The binder covers a surface where one helix of the target ends, a short loop follows and the next helix begins. The target is a helix-turn-helix domain-containing protein, possibly one domain of it, and the binder is a 124-residue nanobody. All structures here are models, and every effect on binding is predicted from them rather than measured.

Target sequence: MFRNIRTKVATIPANNLRYYRIMKLMTQRELAKASGVSQVTISFTETMQSEPMGLTKQKLARALKVAPEKIFPPRGRGK

Starting nanobody: QVQLVESGGGLVQAGDSLRVSCAGSGFTFSKVYMGWFRQAPGKEREFVASILSSSSTYYADSVRGRFTISRDNAESMMYLQMNSLKPEDTAVYYCAALDVDGLDYDDEDVKLYWGQGTQVTVSS

This is the structural model for those sequences.
């Protein structure tokens, strides 16, 4: 009958990008300019619609002058 | 109509304390994020400290433990208490205010509002 074809839905982990951007009083456009990361990518990252690649995480962290692990904590899935 | 006016700058010696103030008008003070930036001659303006409407605070690493930001929403005032001042703290200090409701999706019309600045000079 049905194969067991249900795809495990990946959960995009929470992050602190919006927190650090706002705490440094930056708009998404200003962060995009400073980091070289598109505003759309920033918005999708902050709303957990996508998880950025490692290079993108580094660009954002460098622009914010915050350690990447503070913005993007190691993955901890809930139970 | 938004006005931010800094005061309290001056000349002090290394190790001294100084408090700068920012008076705000033309907006609902309790609904904005506020902060301090500074600019030394020949350098870019840099972030110093911020305080959310919830009174959560954040500090640049270079000032953490020495500077304290606070706000008094009833008096429409923000403060920066600067302790253990060093010559490298010499700068014009600017008050800034930001309405966060427009930050996430369309920032073309969202602006930081700036004061005119107050000079802080720390001599050795």
């Amino acid at each position: 009958m049905f194969r067991n074809i249900r795809t495990k839905v990946a959960t995009i982990p929470a992050n602190n990008l919006r927190y650090y951007r706002i705490m440094k009083l930056m708009t998404q456009r200003e962060l995009a300019k400073a980091s070289g990361v598109s505003q759309v990518t920033i918005s999708f990252t902050e709303t957990m619609q996508s998880e950025p690649m490692g290079l993108t995480k580094q660009k954002l962290a460098r622009a914010l002058k915050v350690a990447p692990e503070k913005i993007f904590p190691p993955r901890g899935r809930g139970k | 109509q938004v006005q931010l006016v800094e005061s309290g700058g001056g000349l002090v010696q290394a190790g001294d304390s100084l408090r700068v103030s920012c008076a705000g008008s033309g907006f609902t003070f309790s609904k904005v994020y506020m902060g301090w930036f500074r600019q030394a001659p020949g350098k870019e303006r840099e972030f110093v400290a911020s305080i959310l409407s919830s009174s959560s605070t954040y500090y640049a690493d270079s000032v953490r433990g020495r500077f304290t930001i606070s706000r008094d929403n009833a008096e429409s005032m923000m403060y920066l208490q600067m302790n253990s001042l060093k010559p490298e703290d010499t700068a014009v200090y600017y008050c800034a205010a930001l309405d966060v409701d427009g930050l996430d999706y369309d920032d073309e019309d969202v602006k930081l509002y700036w004061g005119q600045g107050t000079q802080v000079t720390v001599s050795s």

Numbering is sequential along each chain and follows no antibody scheme. At the start, binder F37, S50, L98 and L112 surround target L25, and S50 hydrogen-bonds to the backbone of target M23. Binder Y33, F47, L52 and Y58 cover target I22 to K24. Each design is compared with the template, meaning the best design so far, and all substitutions are in the binder.

The first design changes S to N at position 50 and Y to W at position 58, both in CDR2, and is predicted to bind far more weakly. No reliable pose emerges. Larger side chains may disturb the hydrogen bond from S50 or the fit of Y58 against target M23 and K24, but the two effects cannot be separated.

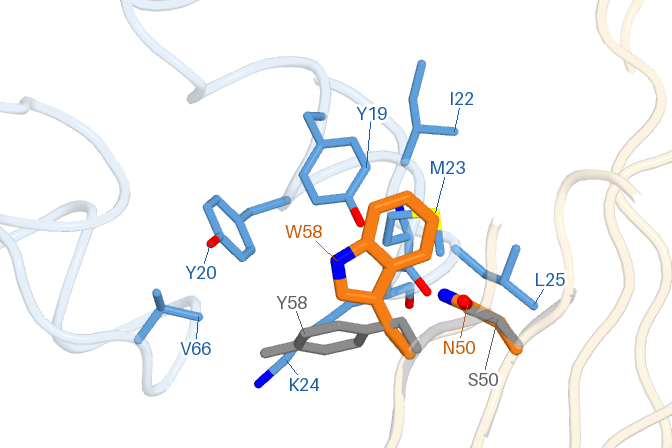
S to N at position 50 and Y to W at position 58, overlaid on the earlier pose, with old side chains gray, new ones orange and target residues, including M23, K24 and L25, blue. Here and below, any dashes link polar atoms that lie close in one sampled model; a bond that most other predictions lack is treated as absent in the text.

Changing L to Y at position 112 in CDR3 leaves predicted binding about the same. Leucine touches target L25. Tyrosine keeps that contact, reaches target T27 and E30, and hydrogen-bonds to E30 and the L25 backbone. The added contacts bring no evident gain, and the template stays.

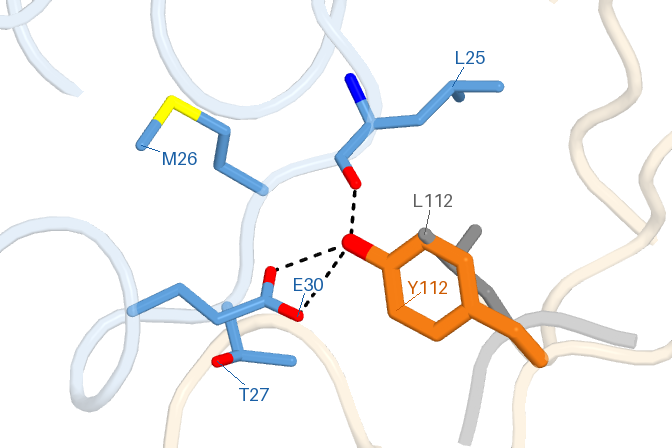
L to Y at position 112, beside target L25, M26, T27 and E30.

Together, M to L at position 34 and D to L at position 107 are computed to be neutral and are not kept. Either residue at 34 only grazes target L25. Position 107 loses its faint contacts with target T27, Q28 and Q39, while binder D109 gains a salt bridge to target R29.

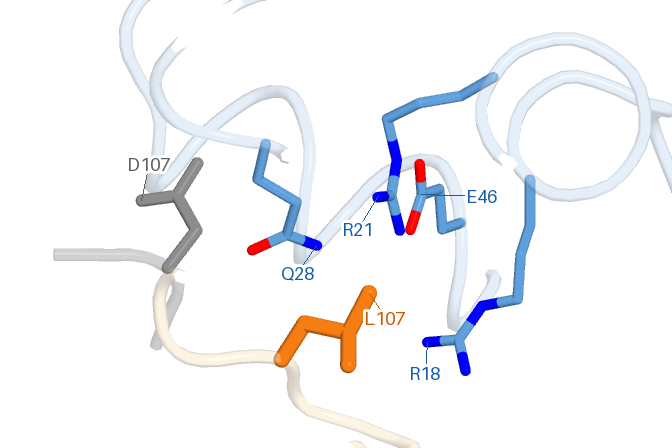
D to L at position 107 near target R18, R21, Q28 and E46, with the old binder overlaid on the new pose.

With Y to R at position 58 and D to N at position 104, the nanobody is predicted to bind more weakly. Its placement is uncertain. Arginine would put a positive charge where tyrosine lies against target M23 and K24, and the lysine may repel it. Binder D104 only skims target R18 and Q28, though its replacement could also contribute.

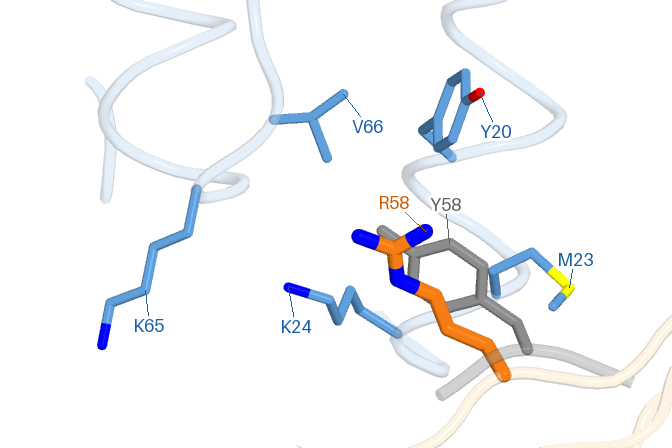
Y to R at position 58, with target Y20, M23, K24 and K65.

The single substitution of L to Q at position 98 is computed to be strongly unfavorable. This CDR3 leucine rests on target L25, and the variant has no dependable pose. A polar amide is probably a poor match for the hydrophobic cluster around that target leucine.

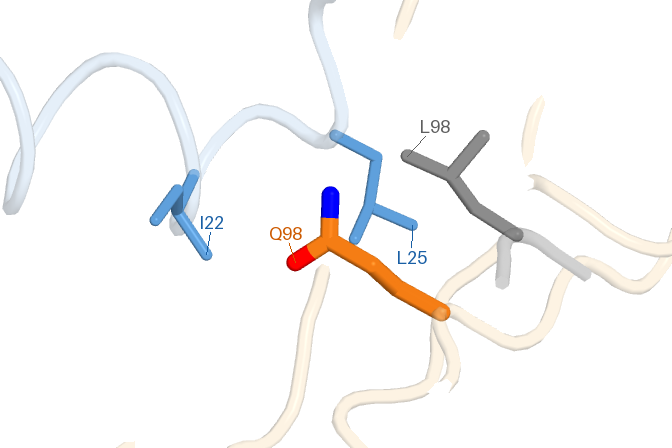
L to Q at position 98, next to target I22 and L25.

Predicted binding hardly moves with T to S at position 57 and D to V at position 104, so neither is adopted. Both positions lie at the fringe. Residue 57 brushes target M23 before and after, and residue 104 stays in light contact with target R18 while losing Q28.

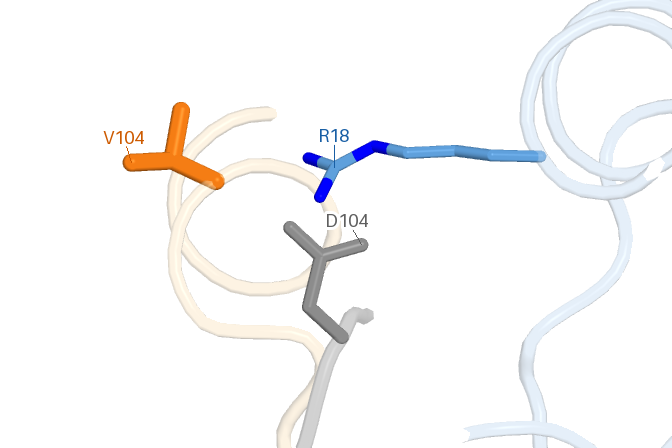
D to V at position 104 near target R18, with the old binder superimposed on the new pose.

A design with L to V at position 52 is predicted to bind about as tightly as the template, which stays in place. The shorter side chain still sits against target M23, suggesting that either aliphatic residue serves at this CDR2 site.

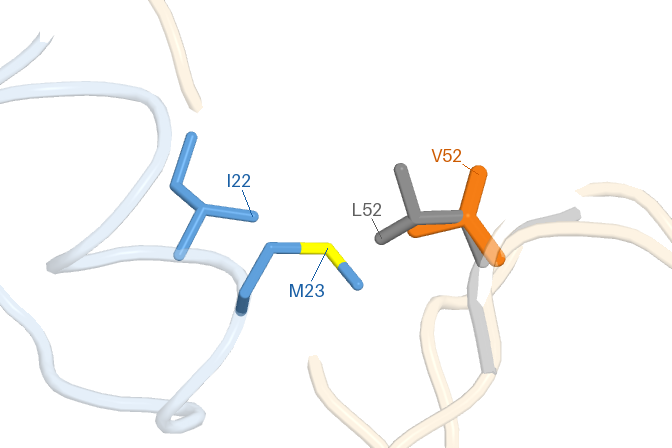
L to V at position 52, beside target I22 and M23.

Pairing Y to N at position 33 with L to W at position 52 is computed to be unfavorable. The complex cannot be modelled with confidence. Asparagine may give up the nonpolar contact that tyrosine makes with target I22, tryptophan may be too bulky where leucine meets target M23, or both may matter.

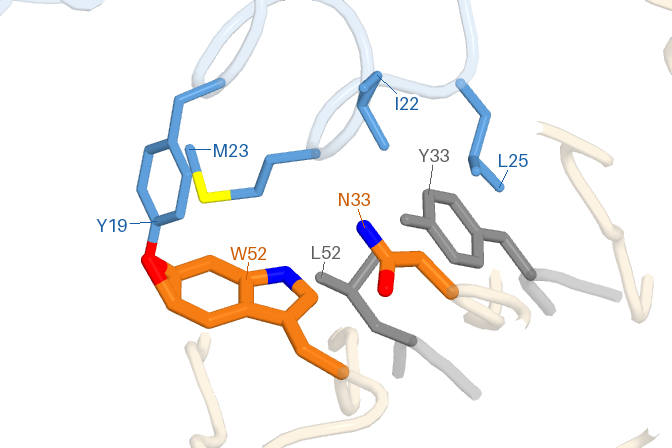
Y to N at position 33 and L to W at position 52, with target Y19, I22, M23 and L25.

With D to P at position 104 and L to K at position 112, the nanobody is predicted to bind more tightly. In place of leucine's packing on target L25, lysine hydrogen-bonds to the L25 backbone, lies along target T27 and E30, and forms a salt bridge with E30. Tyrosine reaches the same residues without benefit, so the charge pair is a plausible cause. Proline makes no lasting target contact, but it could help by stiffening CDR3. Both substitutions enter the template.

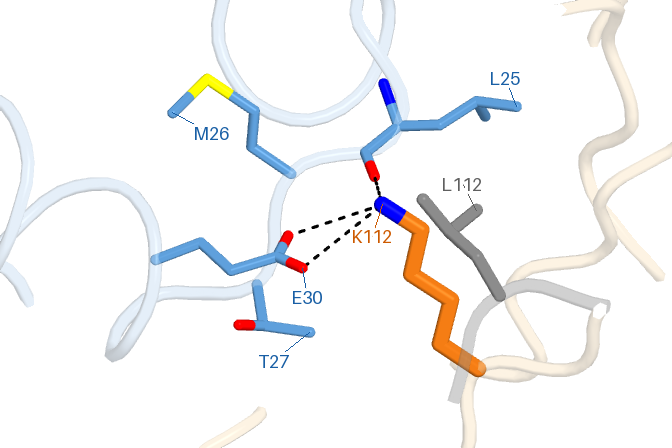
L to K at position 112, beside target L25, M26, T27 and E30.

The combination of M to L at position 34, G to A at position 35 and L to Y at position 98 is computed to be very unfavorable. No trustworthy pose results. All three original residues border target L25, with L98 in the firmest contact. Since leucine at 34 is tolerated in an earlier design, crowding by the tyrosine ring or the new methyl at 35 seems the likelier explanation.

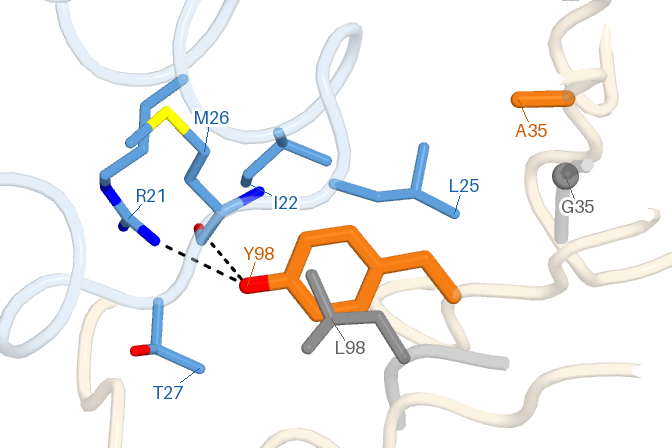
G to A at position 35 and L to Y at position 98, near target I22, L25 and M26.

Much weaker binding is predicted for L to A at position 98 together with K to W at position 112. The pose is again unresolved. Alanine is probably too short to replace leucine against target L25, and tryptophan cannot reproduce lysine's salt bridge to target E30.

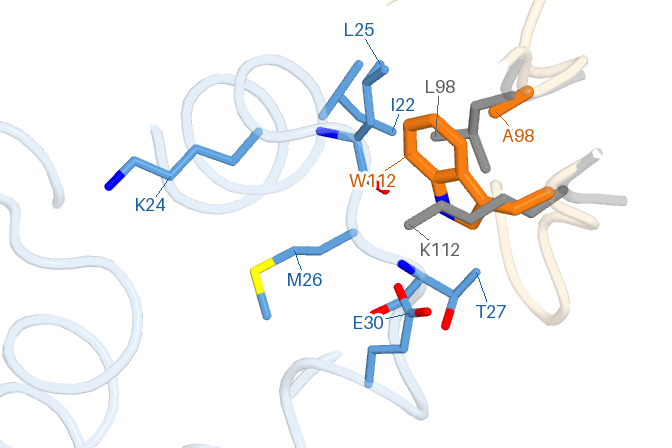
L to A at position 98 and K to W at position 112, overlaid on the earlier pose near target I22, L25 and E30.

Changing V to A at position 32 and D to E at position 107 is computed to be favorable, and this design becomes the template. Aspartate only grazes target Q28 and Q39, whereas glutamate, one methylene longer, rests on Q28 and forms a salt bridge with target R21. Binder K112 meanwhile loses its contact with target T27. Neither residue at 32 touches the target consistently, so glutamate's reach is the more likely reason, although it is not tested alone.

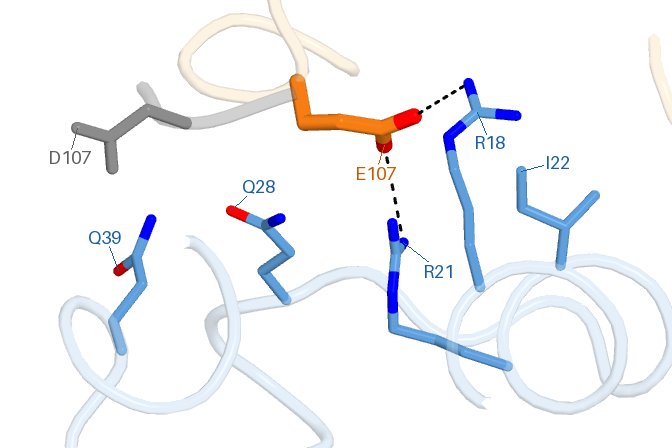
D to E at position 107, with target R18, R21, Q28 and Q39.

A design carrying Y to W at position 58 and L to A at position 98 is predicted to bind far more weakly. Tryptophan keeps tyrosine's contacts with target Y20 and M23 but loses K24. Alanine scarcely reaches target L25, and new packing on that residue by binder K112 apparently does not compensate. This fits the other results at position 98, though tryptophan may share the cost.

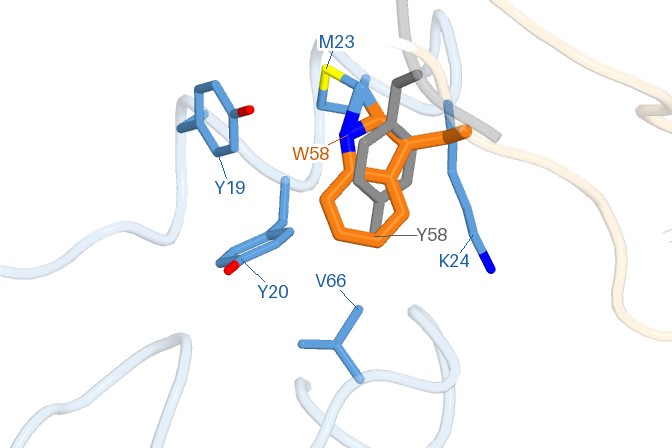
Y to W at position 58, beside target Y19, Y20, M23 and K24.

Tighter binding is predicted for Y to V at position 33, S to V at position 56 and Y to L at position 58, and all three are carried forward. Binder V33 keeps the contact with target I22 and adds L25. Binder V56 lightly touches target Y19 as well as M23, while binder L58 holds target M23 and K24 but lets go of Y20. Elsewhere, binder L98 gains target I22 and binder E108 forms a salt bridge with target R29, while binder F47 and S50 lose packing on target M23 and L25, respectively. Compact aliphatic side chains may fit this nonpolar stretch better, but no single substitution can be credited.

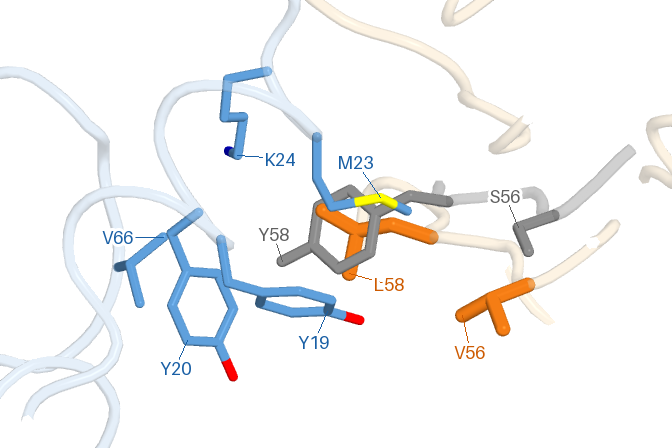
S to V at position 56 and Y to L at position 58, with target Y19, Y20, M23 and K24.

On its own, S to D at position 50 is computed to be highly unfavorable. Serine hydrogen-bonds to the backbone of target M23, and the variant finds no convincing pose. A charged aspartate cannot donate a hydrogen bond as the hydroxyl can, and is probably costly to bury here.

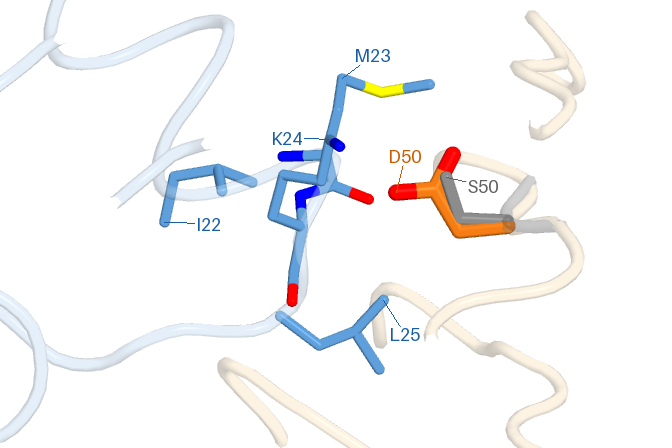
S to D at position 50, overlaid on the earlier pose beside target I22, M23, K24 and L25.

Changing V to L at position 100 gives a design that is predicted to bind more tightly, and the substitution is kept. Both side chains make only marginal contact with target I22, so the contacts do not explain the gain.

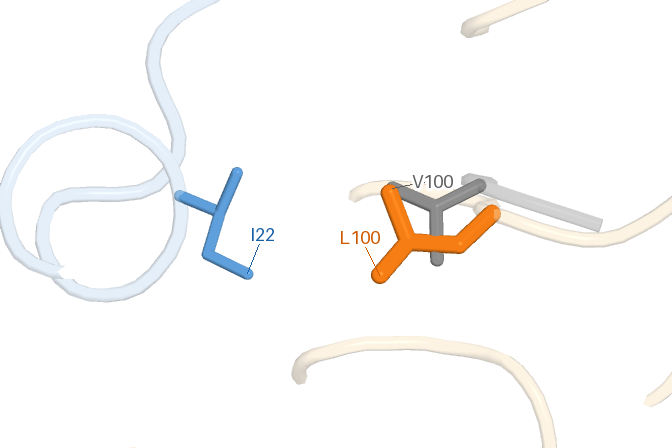
V to L at position 100, near target I22.

This design is the best overall, with a confidently modelled interface, and is predicted to bind far more tightly than the starting nanobody. Its new residues are A32, V33, V56, L58, L100, P104, E107 and K112.

Final nanobody: QVQLVESGGGLVQAGDSLRVSCAGSGFTFSKAVMGWFRQAPGKEREFVASILSSSVTLYADSVRGRFTISRDNAESMMYLQMNSLKPEDTAVYYCAALDLDGLPYDEEDVKKYWGQGTQVTVSS

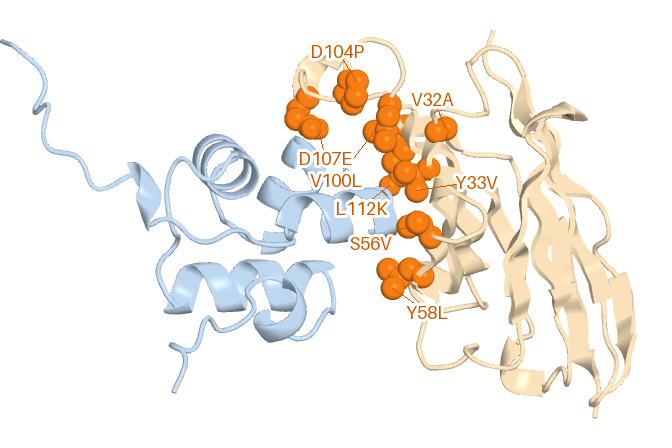
The whole final complex, with the target pale blue, the binder pale orange and the side chains that differ from the start as orange spheres.

Against this target, the predictions favor a close, mostly nonpolar fit over I22, M23, K24 and L25. Binder L98 is central, touching target I22, L25 and M26, and every design that replaces it, whether with a polar, aromatic or small residue, is computed to be strongly unfavorable. Binder V33, V56 and L58 extend the aliphatic surface, supported by framework F37 and F47. Position 50 is best left as a small, neutral serine bonded to the target M23 backbone.

At the rim, the predictions favor long side chains of complementary charge: binder E107 for target R18 and R21, despite the nearby like charge of target E46, binder E108 for target R29, and binder K112 for target E30. Leucine is also preferred to valine at binder position 100, for no clear structural reason. The clearest things to avoid in the binder are aspartate at 50 and glutamine at 98. Asparagine at 33 or 50, alanine at 35, arginine at 58 and tryptophan at 52, 58 or 112 are also suspect, though each appears only alongside other substitutions.